# Shaping a nanobody interface against ThiS

A protein surface that mixes hydrophobic side chains, charged groups and exposed backbone poses a demanding chemical problem. A binder gains by covering the nonpolar parts, but every polar group it strips of water needs a new partner. The bacterial sulfur carrier protein ThiS presented such a surface, and the binder was a 123-residue nanobody with three variable loops, CDR1, CDR2 and CDR3.

Target sequence: MEGLGCRNPRECRVMRLTVNGESRETDAGTLESLFKSLQLNPSLLLVEYNGKALLRSEWGDVSLGEGDNLELMSISAGG

Starting nanobody: QVQLQESGGGLVQAGDSLRLSCAASGRISNFLLMGWFRQAPGKEREFVAASWKTTIYADSVKGRFTISRNNAKNTVYLQMNSLKPEDTAVYYCVAVASPLGSYSPGNDGAAYWGQGTQVTVSS

Predicted structure:
């Protein structure tokens, strides 16, 4: 029980998200912390949050929750 | 495999409009994303607009620029209205053909870039 579960849901911030069609457990509550945990470079990252494409200025307004769906596209600047 | 050809750049005055076009040729069609980045002198390349699952605009151009796409012609357009001197840059077309399969950080899939077209807006 103690391996994955929490005795108190408010103290356990692990949630399940869908990222690019794959289920993933995370304790990240913000997009910035999620991107850090995924080792993404945000400079050319495009984000769709629950069907809404986000402006970069909107990333800070997102509070990630159980069942959220993210589609991420990283576009390198060089070619 | 794929070549992107931009057109429509030029020298205009503040307040003018320009329409950029980018046609993709080669073996690939049905790109997941077609869009535009720009690079001003001394600055990093920055996102302008994309036609992805929906349309996405940088804050600095929202309301002034409109992206559109003709999938039958594999062509993306950028209508640029109310141009400002700060819009001066080389504008690059980009196309992405495949998604990341399972998630992979830093993977941009099969991204293809044009050589760019110069847009200059004088005051």
């Amino acid at each position: 029980m103690e391996g994955l579960g929490c005795r108190n849901p408010r103290e356990c911030r692990v949630m399940r998200l869908t990222v690019n069609g794959e289920s993933r457990e995370t304790d990240a509550g913000t997009l910035e912390s999620l991107f850090k945990s995924l080792q993404l470079n945000p400079s050319l990252l495009l984000v769709e949050y629950n069907g809404k494409a986000l402006l970069r200025s909107e990333w800070g307004d997102v509070s990630l929750g159980e069942g959220d769906n993210l589609e991420l596209m990283s576009i390198s600047a060089g070619g | 495999q794929v070549q992107l050809q931009e057109s429509g750049g030029g020298l205009v005055q503040a307040g003018d409009s320009l329409r950029l076009s980018c046609a993709a040729s080669g073996r690939i069609s049905n790109f997941l994303l077609m869009g535009w980045f720009r690079q001003a002198p001394g600055k990093e390349r920055e996102f302008v607009a994309a036609s992805w699952k929906t349309t996405i605009y940088a804050d600095s151009v929202k309301g002034r620029f409109t992206i559109s796409r003709n999938n039958a012609k594999n062509t993306v357009y950028l209508q640029m209205n109310s141009l400002k001197p700060e819009d001066t840059a080389v504008y690059y077309c980009v196309a992405v053909a495949s998604p990341l399969g399972s998630y992979s950080p830093g993977n941009d899939g099969a991204a293809y870039w044009g050589q760019g077209t110069q847009v200059t807006v004088s005051s």

All structures and binding outcomes here were computed, and none was measured. Positions are counted sequentially along each chain, without an antibody numbering scheme. Each round altered the current lead, meaning the best design up to that point. The first lead was the starting nanobody, which could not be placed reliably on ThiS.

## The three binding loops

Round 1 changed W to I at position 52, in the binder's CDR2, and was predicted to impair binding. Neither version docked convincingly, so no particular contact could be blamed. Isoleucine is hydrophobic but offers much less surface than tryptophan's broad ring, which may have mattered. W52 stayed.

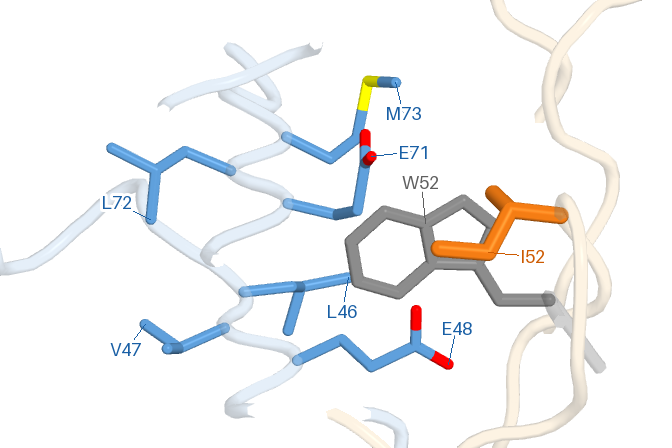
W to I at position 52 near target L46, E48, E71 and M73, with the old side chain in gray, the new one in orange and target residues in blue. Throughout, dashed lines are the polar contacts of just the one model drawn; only those that persist from model to model count as bonds in the text.

In round 2, Y to G at position 103 of CDR3 left predicted binding about the same. Removing an aromatic ring and freeing the backbone is a drastic change, yet the nanobody still had no well-defined position on the target. The lead was unchanged.

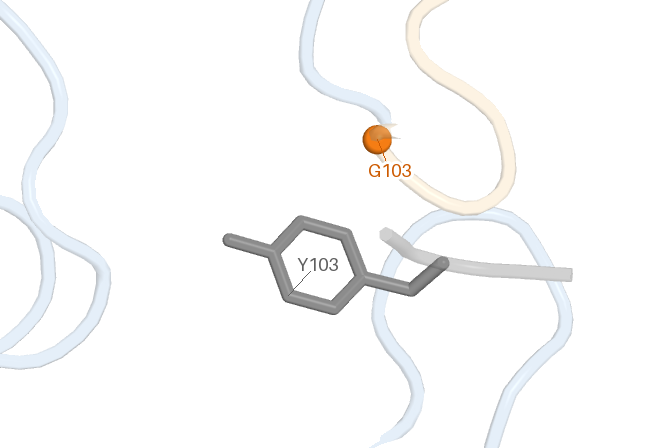
Y to G at position 103, with the old binder overlaid on the new pose and no target residue near enough to draw.

Round 3 combined I to L at position 56, in CDR2, with Y to D at position 103, and the calculation was essentially indifferent. One substitution moved a hydrophobic branch and the other introduced a negative charge. The binding geometry remained uncertain, and neither was kept.

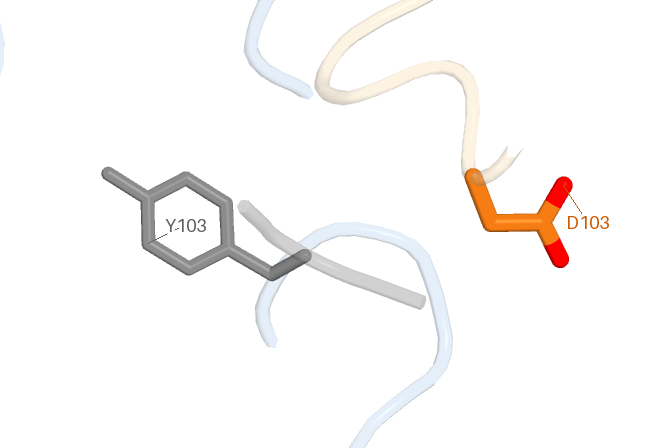
Y to D at position 103, with the old binder superimposed on the new pose and no target residue within drawing range.

For round 4, S to P at position 102 made no appreciable difference to predicted binding. Proline restricts the backbone and can stiffen a loop such as CDR3, but no dependable complex emerged here. The binder retained S102.

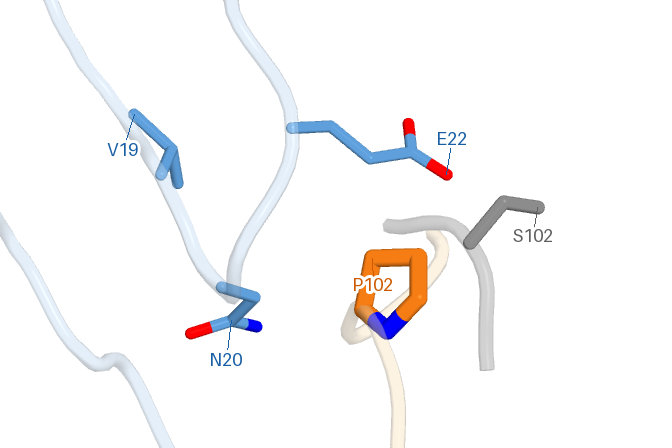
S to P at position 102, shown with target V19, N20 and E22.

Round 5 paired L to Q at position 33, in CDR1, with T to S at position 54, in CDR2, and was disfavored by the calculation. The first made a hydrophobic side chain polar, and the second removed a methyl group. With no trustworthy contacts before or after, the cause remained open. Both were discarded.

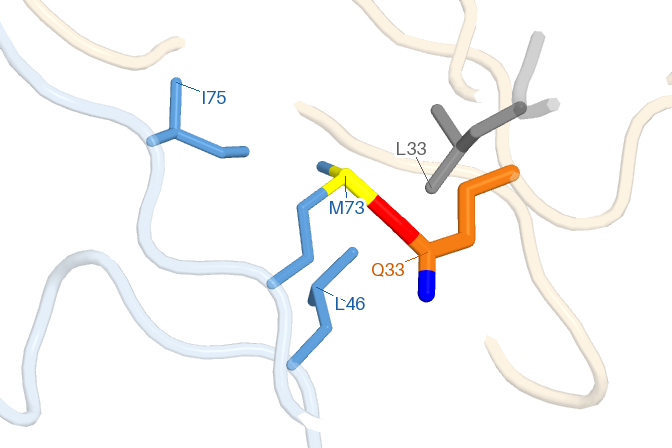
L to Q at position 33, shown with target L46, M73 and I75.

N to P at position 107, in round 6, was predicted to bind about as well as the lead. This proline in CDR3 also left the docking unresolved, so the starting sequence remained in place.

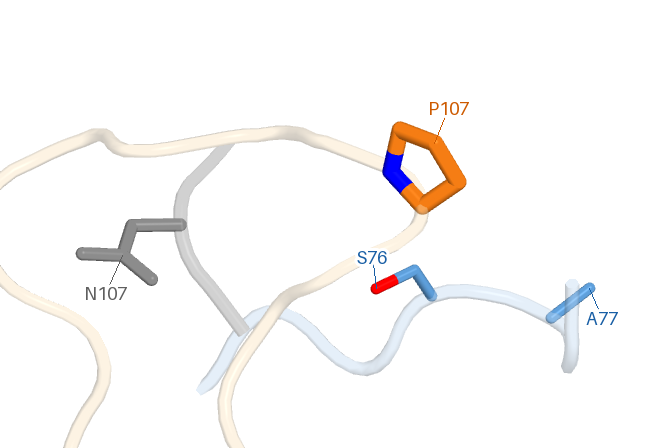
N to P at position 107 near target S76 and A77, with the old binder overlaid on the new pose.

## The tip of CDR2

Round 7 introduced K to R at position 53 and T to Q at position 54, and the pair was predicted to improve binding. A defined interface now appeared. The binder's R53 lay against target E48 and E71, two acidic strand residues, and formed salt bridges with both. Its Q54 hydrogen-bonded to target E48 and to the backbone of G51 and A53, while also resting against A53.

Arginine spreads its charge over a flat group with several hydrogen-bond donors, which plausibly suited two neighboring carboxylates. Glutamine carries donor and acceptor atoms farther out than threonine can. This round could not divide the credit between them, and both entered the current lead.

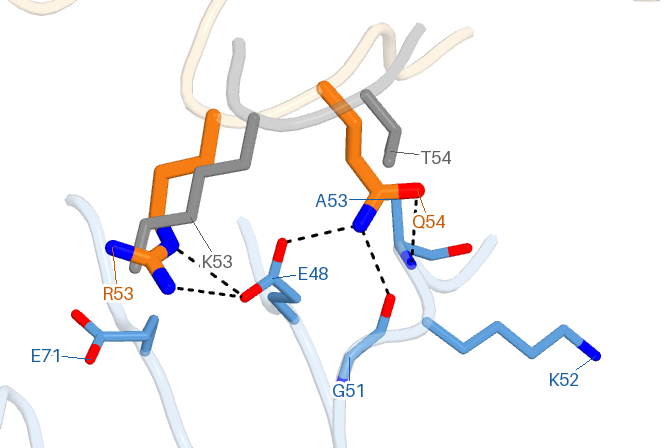
K to R at position 53 and T to Q at position 54, shown with target E48, G51, A53 and E71.

Round 8 tested R to Y at position 53 with A to N at position 111, in CDR3, and the variant was predicted to bind far worse. Previously, R53 had bridged the two glutamates and A111 had only grazed target S76. Now the complex could no longer be modeled reliably. Losing the positive charge was a likely cause, although the larger side chain at 111 could have contributed. The lead stood.

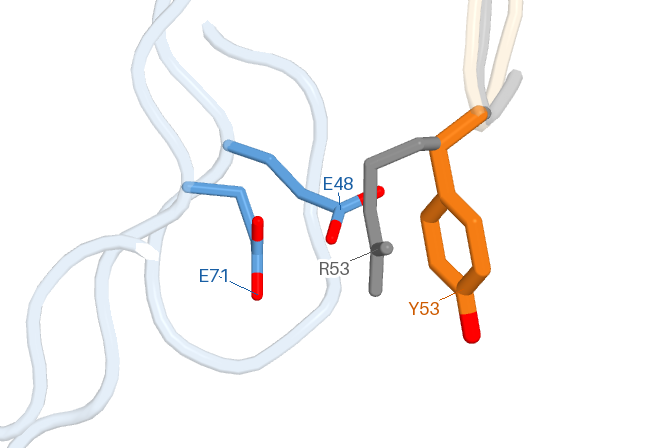
R to Y at position 53 beside target E48 and E71, with the variant overlaid on the earlier design's pose.

## CDR3 and the target's C-terminal stretch

In round 9, D to G at position 108 was favored by the calculation. The aspartate had brushed target S76, and the glycine made similarly faint contact with M73 and S74. Elsewhere, binder Y103 left target V19 and L40, and Q54 lost its hydrogen bond to the backbone of target A53. These contacts did not explain the gain. Removing a poorly partnered charge or letting the loop relax might have helped. G108 was carried forward.

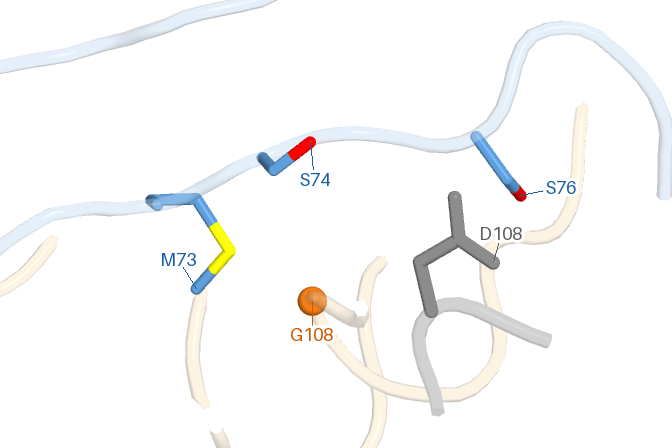
D to G at position 108, shown with target M73, S74 and S76.

Round 10 brought P to E at position 105 together with A to S at position 111, giving a design predicted to bind better. P105 had packed against target V19, N20 and L40, whereas E105 found no lasting partner. A111 had only skimmed target I75, S76 and G79, but S111 settled against S76 and hydrogen-bonded to both its side chain and its backbone.

A small hydroxyl group seemed well matched to this polar spot, though neither substitution was tested alone. Both joined the current lead.

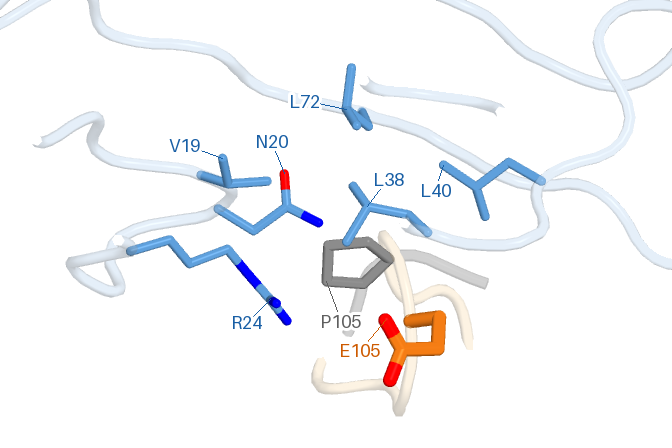
P to E at position 105, shown with target residues including V19, N20 and L40.

## The flanks of CDR2

Round 11 made A to S at position 50 and D to S at position 59, a combination strongly disfavored by the calculation. Position 50 stayed in marginal contact with target L46. D59 had rested on target S57, in a short helix, and hydrogen-bonded to its side chain and backbone, while S59 merely brushed L55.

The nanobody also shifted. Its P99 gained contact with target M73, but L33 lost target I75, and W52 and I56 both lost target L46. Serine may have been too short to hold the helix, although position 50 could have shared the blame. Neither substitution was retained.

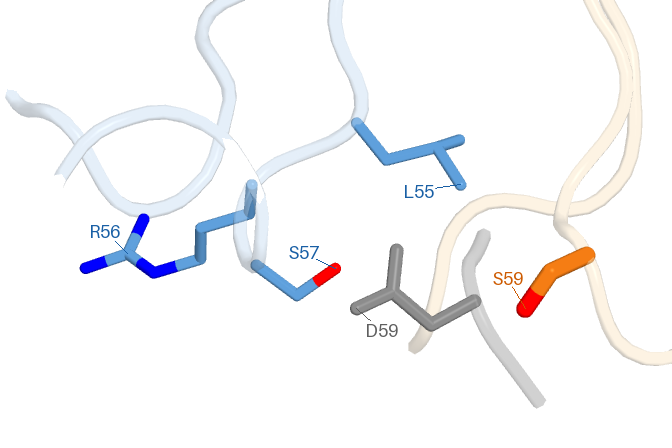
D to S at position 59, shown with target L55, R56 and S57.

Round 12 changed Y to F at position 57, which was predicted to improve binding. Both rings made only glancing contact with target L55, so the local contacts offered no explanation. Elsewhere, the binder's framework residue R45 gained a hydrogen bond to the backbone of target A77. Removing the hydroxyl may have subtly adjusted how the nanobody sat. F57 became part of the current lead.

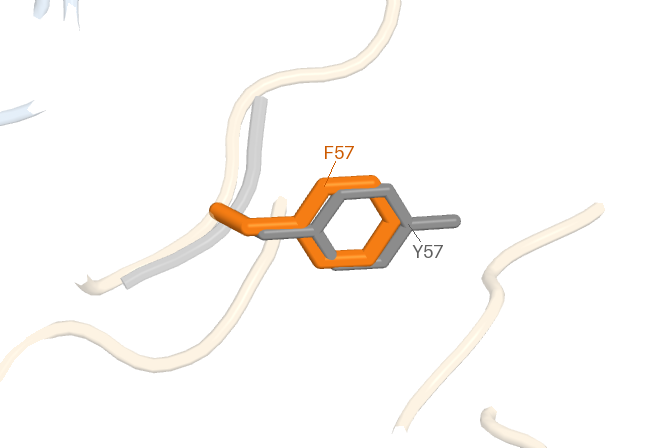
Y to F at position 57, with no target residue close enough to be shown.

With D to A at position 59, round 13 was predicted to bind much worse. D59 had been accepting hydrogen bonds from the backbone of target R56 and S57 and bonding to the S57 side chain. Alanine could do none of this and just grazed L55. Although binder W52 gained contact with target E48, L33 lost target I75, K62 lost target L55, and R45 lost its backbone bond.

Backbone NH groups at the start of a helix often lack partners, and a carboxylate can cap them. That appeared to be the role of D59, which stayed.

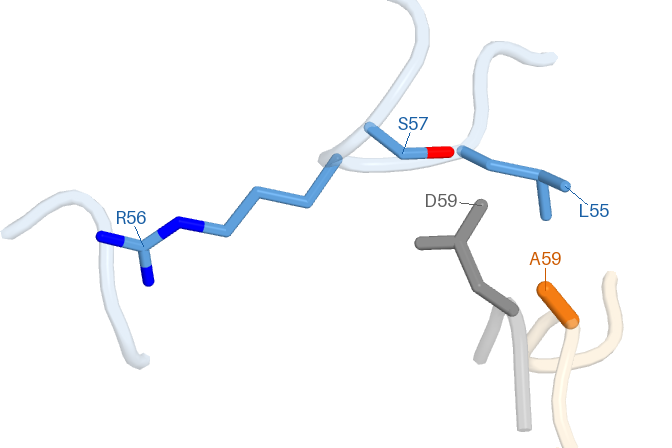
D to A at position 59, shown with target L55, R56 and S57.

In round 14, A to T at position 50 was predicted to impair binding severely. Threonine packed against target L46, which alanine had scarcely reached, and binder D59 and Y103 gained contacts with target L55 and N20, respectively. However, binder I56 lost L46, R53 lost its salt bridge to target E71, and the R45 backbone bond disappeared.

Added bulk or a hydroxyl beside the leucine may have disturbed the surrounding fit, a reading also compatible with the serine in round 11. A closer local contact had not made a better predicted interface, and A50 remained.

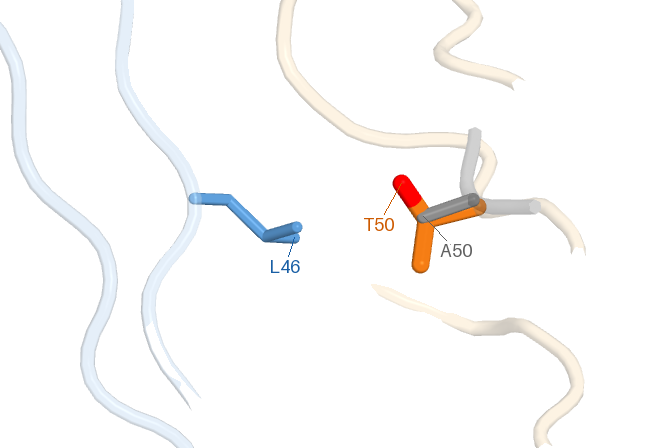
A to T at position 50, shown with target L46.

Round 15, D to Q at position 59, was heavily disfavored by the calculation. Glutamine can form hydrogen bonds, yet it reproduced none of those to target R56 and S57 and only skimmed L55. Binder L100 gained contact with target S74, while I56, K62 and R45 lost their holds on target L46, L55 and A77, respectively.

Since serine and alanine had also lost the helix contacts, the site seemed to need aspartate's charge, its particular reach, or both. The lead kept D59.

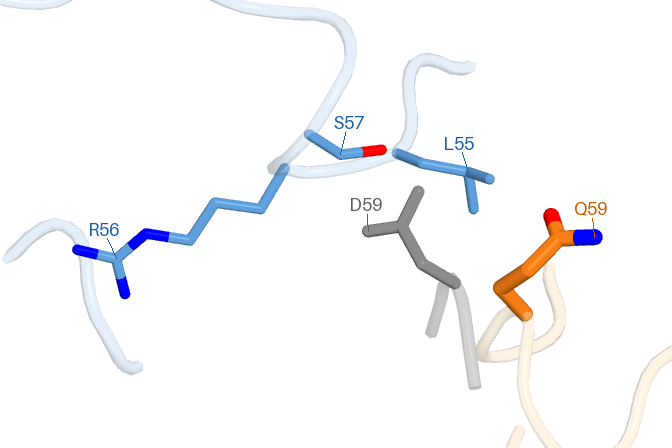
D to Q at position 59, shown with target L55, R56 and S57.

## Polar side chains in CDR3 and CDR2

N to Q at position 107, in round 16, left predicted binding essentially unchanged. Asparagine had brushed target S76, and the longer amide brushed S74 instead. As with the earlier proline, the result suggested that little depended on this side chain. N107 was retained.

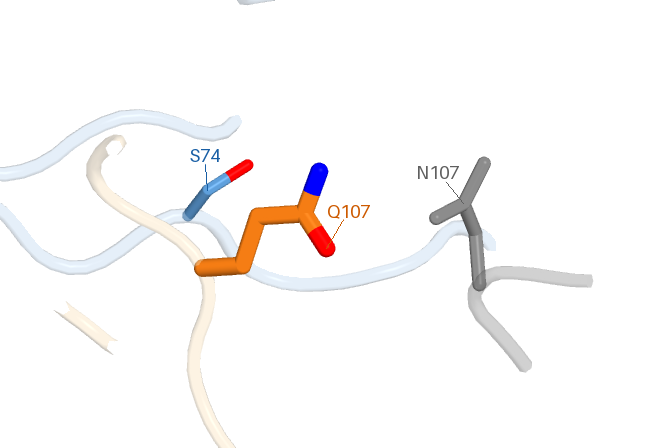
N to Q at position 107 near target S74, with the old binder superimposed on the new pose.

Round 17 reverted R to K at position 53, and the variant was predicted to bind far worse. Lysine still formed salt bridges with target E48 and E71 but no longer packed against them. Farther away, binder L33 lost target I75, and both R45 and W113 lost their contacts with target A77.

Charge alone therefore seemed insufficient. Tyrosine had offered a flat surface without charge, and lysine offered charge without a flat surface, whereas arginine supplied both. R53 stayed.

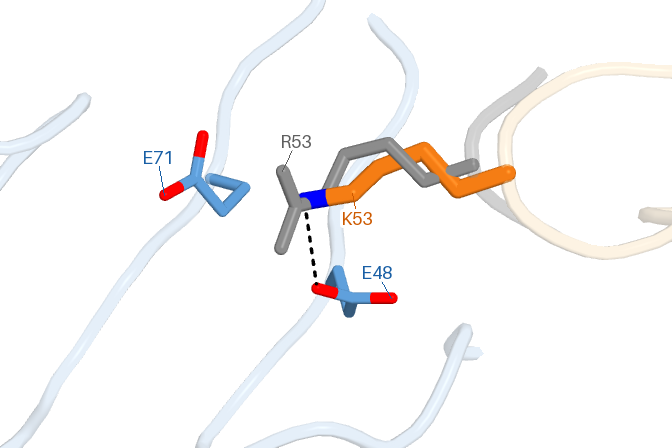
R to K at position 53, shown with target E48 and E71.

## The interface as a whole

The best design was the lead from round 12. It carried R53, Q54, F57, E105, G108 and S111 and was predicted to bind far better than the starting nanobody, with moderate confidence in the modeled interface.

Final nanobody: QVQLQESGGGLVQAGDSLRLSCAASGRISNFLLMGWFRQAPGKEREFVAASWRQTIFADSVKGRFTISRNNAKNTVYLQMNSLKPEDTAVYYCVAVASPLGSYSEGNGGASYWGQGTQVTVSS

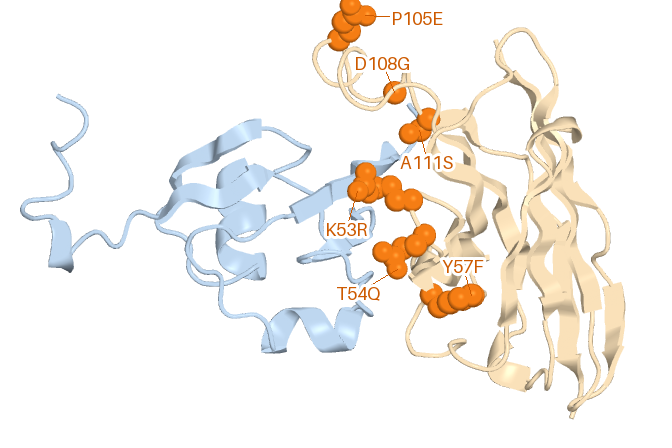
The final complex, with the target in pale blue, the binder in pale orange and side chains that differ from the start as orange spheres.

The predictions favored broad hydrophobic cover for the target's strands. Binder F47, W52 and I56 covered target L46, while binder L32, L33, W52 and V96 met target M73, and binder L33, F37 and W113 met target I75. Most of these positions were never varied alone, so their roles rested mainly on the modeled structure.

Around that patch, the calculation favored precisely fitted polar groups: arginine at binder position 53 for target E48 and E71, and aspartate at 59 for the helix at target R56 and S57. Q54 and S111 added hydrogen bonds to target E48 and S76, though each had arrived alongside another substitution. Framework R45 and W113 held the target's backbone at A77 and S76. Glycine at 108 and phenylalanine at 57 were preferred for less clear reasons.

The changes to avoid, according to the predictions, were enlarging binder A50, trading W52 for a smaller side chain such as isoleucine, and replacing R53 or D59, even with residues that kept the charge or the ability to form hydrogen bonds.